Client: How does a binder cover a patch of leucines and methionine while also satisfying the arginines around it? That is the problem at my site on a PTS EIIA type-2 domain-containing protein.

The target sequence is: MLTKYVSKNKILLNFEAKGYKQTLKKMLACSERENHVEIIDSIIERESLMPTALGKGVAIPRIVLDDKTGTEIILAISRKGINLNSLDRLPVKIVFLCLFSKTDTHSSILAQCLRLLNDDSIRTELFAVKTEDEVVQLIKEWEEE

My starting minibinder is: NIIEEFREALREIAAAPEEDKEAALEAAAQLMFEIEEAWDEESSEELEEILEEVYRLLIEILR

This is the structural model for those sequences.
């Protein structure tokens, strides 16, 4: 259940940022983690290996953290879009920042994120929400279907 | 040889029938994490190439 890892206080509606570093910095302000510089540097290094901007305006930057007790997902929705160097060269409008616990089944969690964000109706509905609670409810209803 | 093991895993996932698409997606995500972990230990062009192939497979499965 993705709703286990996504809570309303980790959802950033009307998000704006320029570039990957500022995006991650602003999103990590919601995180339980305090070592943001190390996390940002690690994600950017991994991004140089393979961009997580998957097309369709979606990016899923991620890191597995040895000392994290629970997985966190931080969600940003940017209607203007952010230039994150996606493979299709289009702006990214939805960012799922995944801070994985090493003890969680992070491949299963990532696969669920990919299925959710690949759903065209879900992406459309995410742009229509007005509150963070609506985002949580949308994801919950998607998983129950 | 770990490179050969990764390539064989990739081929098995790519050959998965349509009915196993969700399992294939999860297997591809797992393979991606394993390749990234190997990259953290010792980077190489071979690991980059396999990772790009896994990424393209993920996109194809989601299509």
């Amino acid at each position: 259940m993705l709703t286990k890892y996504v809570s309303k206080n980790k959802i950033l509606l009307n998000f704006e940022a320029k570039g990957y570093k500022q995006t991650l910095k602003k999103m990590l302000a919601c995180s339980e983690r305090e070592n943001h510089v190390e996390i940002i540097d690690s994600i950017i290094e991994r991004e140089s290996l393979m961009p997580t901007a998957l097309g369709k305006g979606v990016a899923i930057p991620r890191i597995v953290l040895d000392d994290k007790t629970g997985t966190e997902i931080i969600l940003a929705i940017s209607r203007k879009g952010i230039n994150l160097n996606s493979l299709d060269r289009l702006p990214v409008k939805i960012v799922f920042l995944c801070l994985f616990s090493k003890t969680d089944t992070h491949s299963s969690i990532l696969a669920q994120c990919l299925r959710l964000l690949n759903d065209d109706s879900i992406r459309t509905e995410l742009f229509a929400v007005k509150t963070e609670d609506e985002v949580v409810q949308l994801i919950k209803e998607w998983e129950e279907e | 040889n770990i490179i050969e093991e990764f390539r064989e895993a990739l081929r098995e996932i790519a050959a998965a029938p349509e009915e196993d698409k969700e399992a294939a997606l999860e297997a591809a995500a797992q393979l991606m994490f394993e390749i990234e972990e190997a990259w953290d230990e010792e980077s190489s062009e071979e690991l980059e190439e396999i990772l790009e192939e896994v990424y393209r497979l993920l996109i194809e499965i989601l299509r």

Consultant: Its second and third helices supply both nonpolar and acidic side chains to that surface. All the structures and binding effects here are computed, and would need confirming by experiment.

Client: Would Q30D with F33L make the binder better?

Consultant: Probably not; it looks worse in the predictions. In binder helix 2, Asp30 loses the hydrogen bond that Gln30 makes to target Ser107, and Leu33 falls short of target Val64 and Phe100, which Phe33 reaches. Either loss could be responsible.

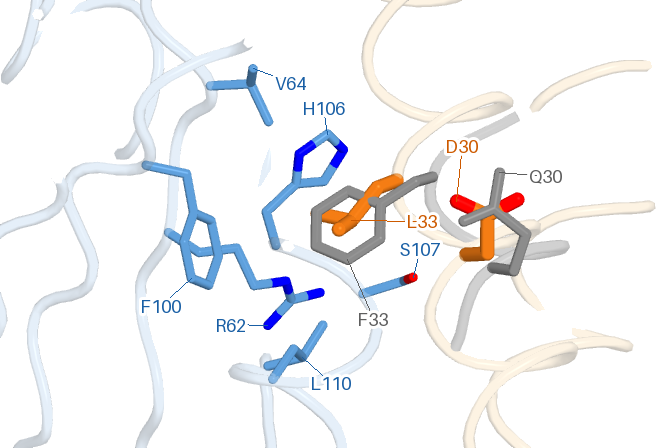
Q30D and F33L near target Val64, Phe100 and Ser107, with old side chains gray, new ones orange and target residues blue. These views use one predicted model apiece and draw its polar contacts as dashes; the discussion ignores those that don't recur across predictions.

Client: How should the E34D, E48R, I59L mutant rank against the parent sequence?

Consultant: Above it in predicted binding, so these mutations carry forward. In helix 3, Glu48 rests against target Leu49, whereas Arg48 hydrogen-bonds to its backbone. Binder Leu59 grazes target Leu54, where isoleucine had no lasting contact, and position 34 in helix 2 stays off the interface. No single mutation can take the credit.

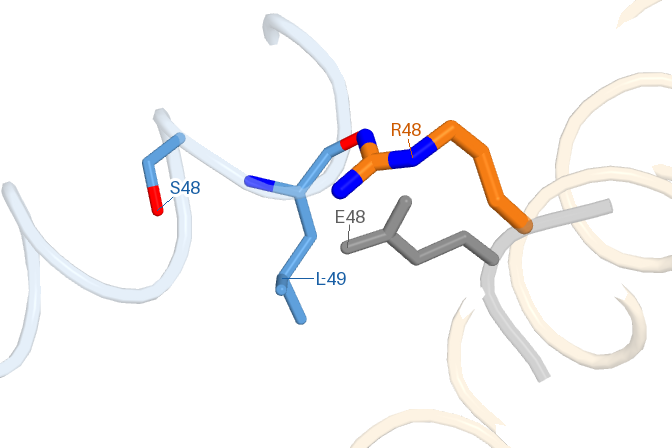
E48R beside target Ser48 and Leu49.

Client: What's the binding verdict on E22D with A29L?

Consultant: Favorable: stronger predicted binding, and this becomes the parent sequence. In helix 2, Leu29 keeps alanine's contacts with target Ser107 and Leu110 and extends to Ala111 and Leu114, plausibly filling spare nonpolar space. Binder Asp22 retains the salt bridge to target Arg115 and trades a hydrogen bond to Gln112 for a backbone one with Arg115. Either mutation may contribute.

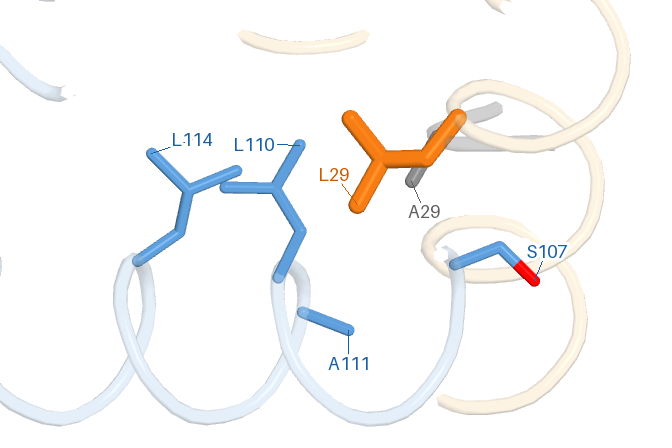
A29L among target Ser107, Leu110, Ala111 and Leu114.

Client: Would L58I improve the binder?

Consultant: Probably not; predicted binding looks unchanged, so Leu58 stays. This helix 3 position swaps a glancing contact with target Met50 for one with Leu114, apparently an even exchange.

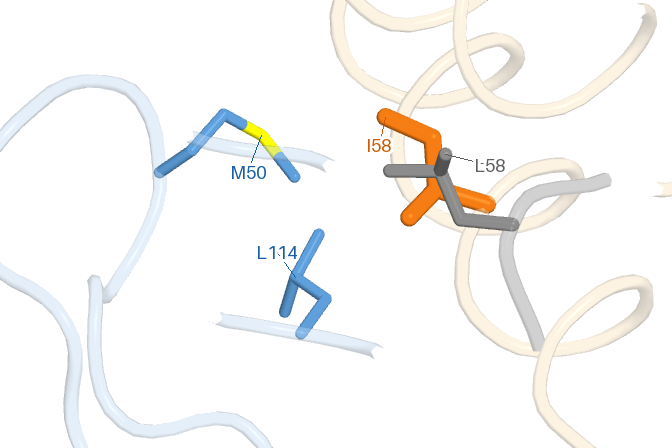
L58I with target Met50 and Leu114.

Client: Where does the D22E, F33Y, L62N mutant rank?

Consultant: Far below the parent sequence in the predictions. No reliable bound arrangement emerges, so contacts can't explain it. Tyrosine's hydroxyl might crowd the site of binder Phe33, and asparagine might poorly replace binder Leu62 against target Leu114.

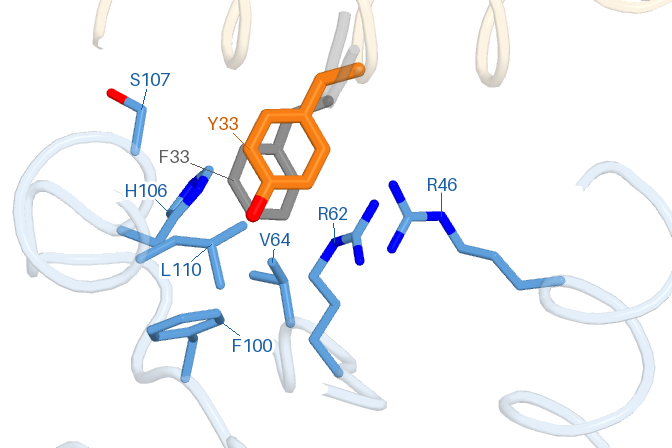
F33Y with target Arg62, Val64, Phe100 and His106.

Client: What's the verdict on L62Y?

Consultant: Unfavorable: weaker binding is expected. At the end of helix 3, tyrosine preserves leucine's contacts with target Leu114 and Asn118, including the backbone hydrogen bond, and adds target Leu54. The contacts don't account for the decline.

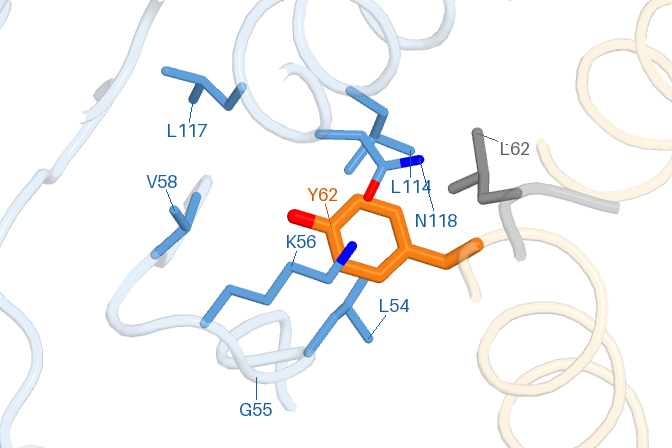
L62Y near target Leu54, Leu114 and Asn118.

Client: Would L29M, E36P and L59V together help?

Consultant: Probably not; the mutant is predicted to be far worse. Binder Met29 meets the same residues as leucine, but Pro36 gives up the salt bridge to target Arg62, and Val59 loses target Leu54. Proline may also distort helix 2, though its effect isn't isolated.

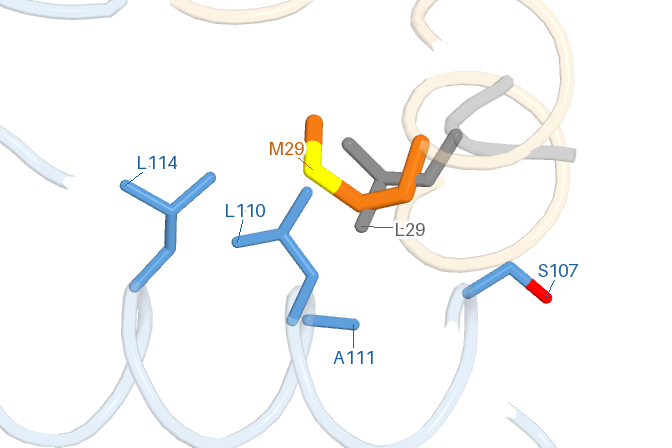
L29M among target Ser107, Leu110, Ala111 and Leu114.

Client: How should E36L, L51F and L59Y rank as a set?

Consultant: Far below the parent sequence in computed binding. The mutant has no dependable placement on the target. Leucine cannot reproduce binder Glu36's pairing with target Arg62, and the larger rings might crowd target Leu49, Met50 and Leu54, but that is inference.

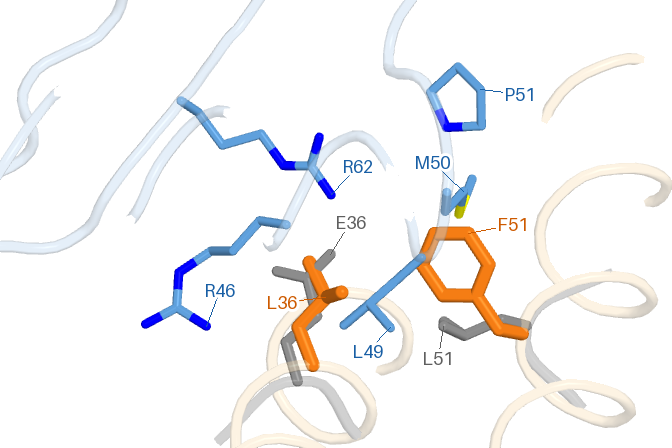
E36L and L51F laid onto the parent sequence's pose, near target Arg46, Leu49, Met50 and Arg62.

Client: What's the binding verdict on L29Q?

Consultant: Unfavorable: much weaker predicted binding. Binder Gln29 still meets target Ser107, Leu110 and Leu114 but loses Ala111, while binder Met32 comes away from target Met50 and Arg62. Burying an amide among leucines probably costs hydrogen bonds to water without replacing them.

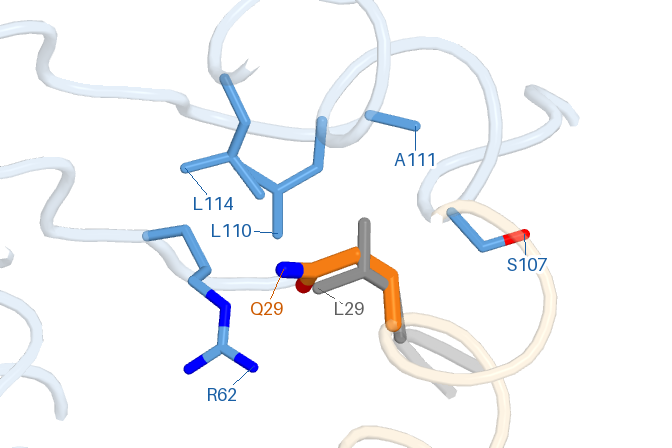
L29Q with target Ser107, Leu110, Ala111 and Leu114.

Client: Would L29T with E42V make it better?

Consultant: Probably not; it looks far worse as modelled. Binder Thr29 gains a hydrogen bond to the backbone of target Ser107 but no longer reaches Leu114. Threonine is shorter and less suited to a helix, which may matter. Binder loop position 42 has no persistent target contact either way, though an indirect effect is possible.

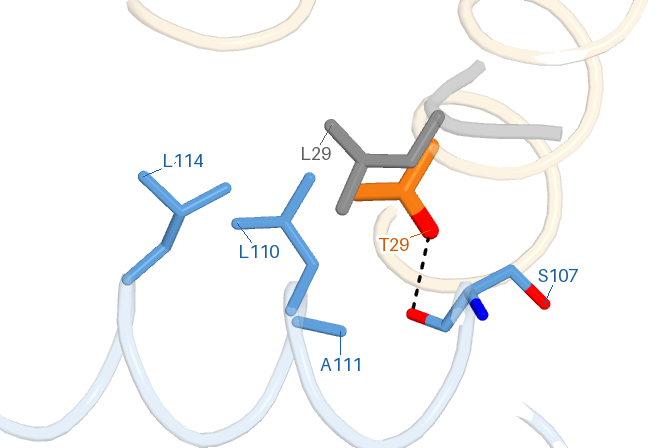
L29T beside target Ser107, Leu110, Ala111 and Leu114.

Client: How does E26H rank against the parent sequence?

Consultant: Below it, by prediction. In helix 2, histidine lies against target Ser108 and Ala111 but lacks glutamate's hydrogen bond to Ser108. Losing that bond, or a negative charge near target Arg115, may be the cost.

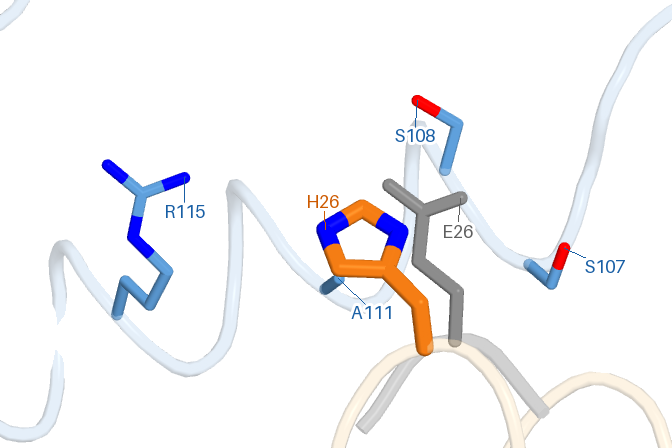
E26H near target Ser108, Ala111 and Arg115.

Client: And the verdict on L29E?

Consultant: Unfavorable: weaker computed binding. Like glutamine, binder Glu29 loses target Ala111, and binder Met32 loses its contacts. Glutamate does form a salt bridge with target Arg62, which may partly offset putting a charge in a nonpolar spot.

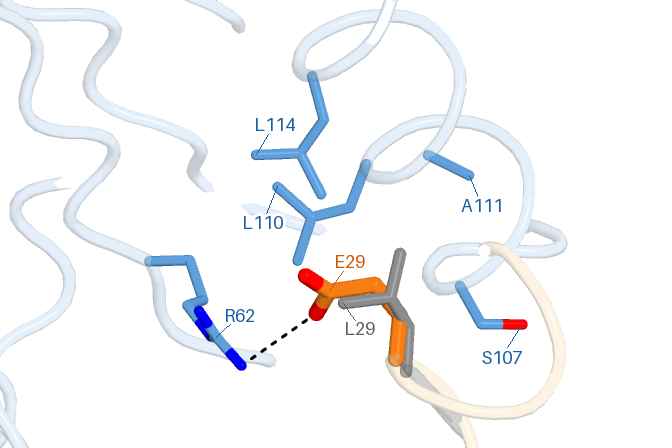
L29E with target Arg62, Leu110, Ala111 and Leu114.

Client: Would L25Q with F33K improve things?

Consultant: Probably not; predicted binding is far worse. The binder shifts on the target. Its Gln25, in helix 2, gives up leucine's contacts with target Ala111 and Arg115 and only brushes Asn118. Its Lys33 leaves the phenylalanine site for target Ser107, Ser108 and Ala111, and its Asp22 loses the salt bridge to target Arg115. Both nonpolar side chains may help hold the helix in place.

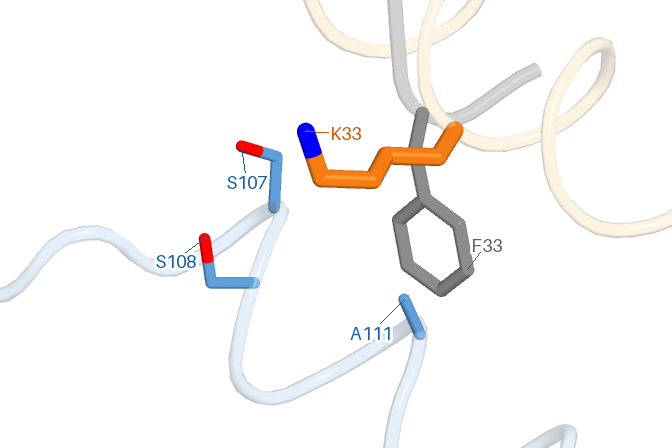
F33K near target Ser107, Ser108 and Ala111, with the old binder laid onto the new pose.

Client: Where should the L29R, M32F mutant rank?

Consultant: Far below the parent sequence, as predicted binding goes. There is no trustworthy complex to read. Arginine at binder position 29 would put bulk and charge against target leucines, and a rigid ring at 32 might fit poorly where methionine meets target Met50 and Arg62.

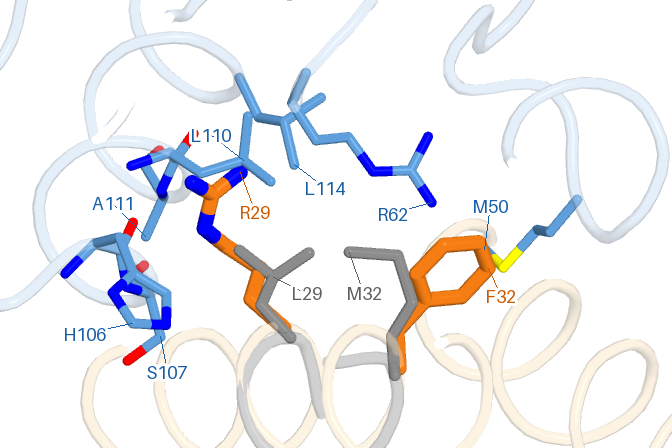
L29R and M32F laid onto the parent sequence's pose, near target Met50, Arg62, Leu110 and Leu114.

Client: What's the binding verdict on F33K alone?

Consultant: Unfavorable: much weaker binding is predicted. Binder Phe33 nestles among target Arg62, Val64, Phe100, His106, Ser107 and Leu110, whereas lysine only skims His106. This mutation is damaging even without L25Q, probably because it vacates that pocket and brings positive charge near target Arg62.

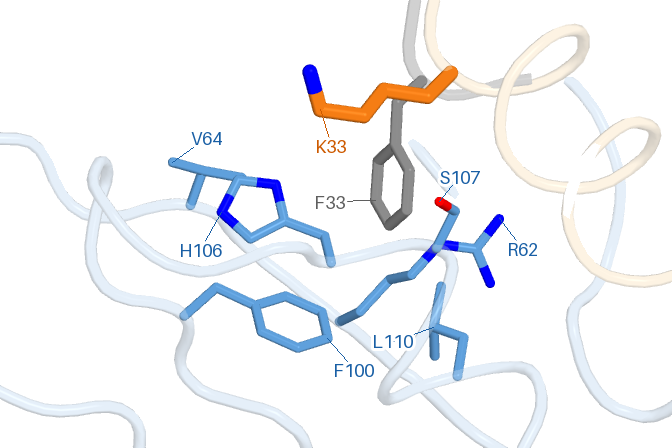
F33K with target Arg62, Val64, Phe100, His106 and Leu110.

Client: Would Y55L make the binder better?

Consultant: Probably, yes; it is predicted to bind better and becomes the parent sequence. In helix 3, Tyr55 contacts target Met50 and Leu87 and hydrogen-bonds to the backbone of Ala53. Leucine gives up that bond and sits against target Pro51 and Leu87, while binder Leu59 also reaches Leu87. The smaller side chain may let the helix settle more comfortably against these loops.

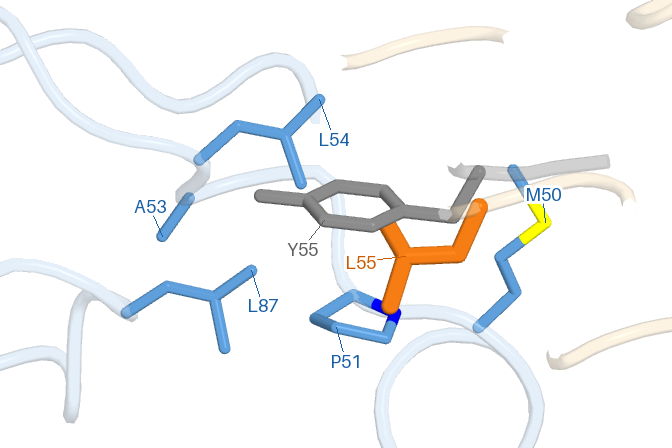
Y55L among target Met50, Pro51, Ala53 and Leu87.

Client: How should the R48Y, L51P, L58F mutant rank?

Consultant: Far below the parent sequence in expected binding. Binder Tyr48 leans on target Leu49, which arginine only grazed, and binder Phe58 keeps leucine's contact with target Met50. However, binder Pro51 loses target Leu49, and binder Phe33 loses target Arg62. Proline disrupting helix 3 is a plausible cause, though the mutations aren't separated.

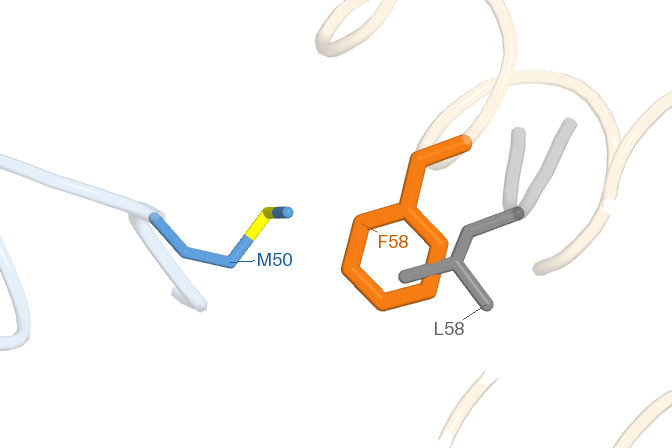
L58F beside target Met50.

Client: Which design comes out best overall?

Consultant: The one carrying E22D, A29L, E34D, E48R, Y55L and I59L. It is predicted to bind far better than the start, with a confidently modelled interface.

Its sequence is: NIIEEFREALREIAAAPEEDKDAALEAALQLMFDIEEAWDEESSEELREILEEVLRLLLEILR

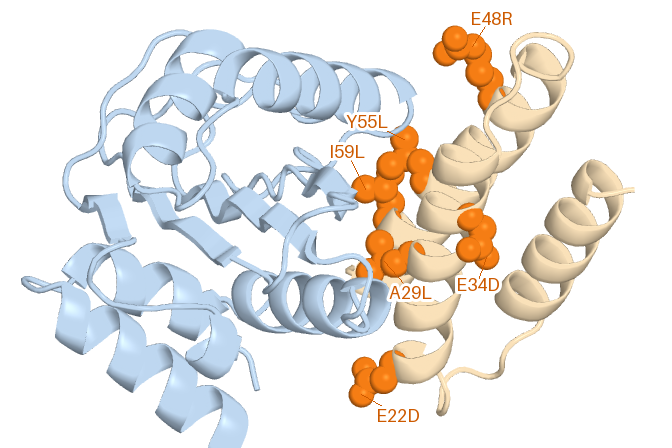
The whole final complex, with the target pale blue, the binder pale orange and side chains that differ from the start as orange spheres.

Client: So what does this target want from a binder?

Consultant: The predictions favor a nonpolar center on helix 2, with Phe33 reaching target Val64 and Phe100, and Leu29 against target Leu110, Ala111 and Leu114. On helix 3, they favor leucine over tyrosine at 55 and 62, while 58 accepts leucine or isoleucine. Binder Leu25, Met32, Leu51 and Leu59 extend that surface, though their individual worth is less certain.

Around it, the favored design pairs binder Asp22 with target Arg115, binder Glu36 with target Arg62, and binder Gln30 with target Ser107, and keeps binder Glu26 beside target Ser108. The predictions argue against polar or charged side chains at 29, lysine at 33 and, more tentatively, proline within either helix. An added contact or hydrogen bond is not enough on its own to improve predicted binding.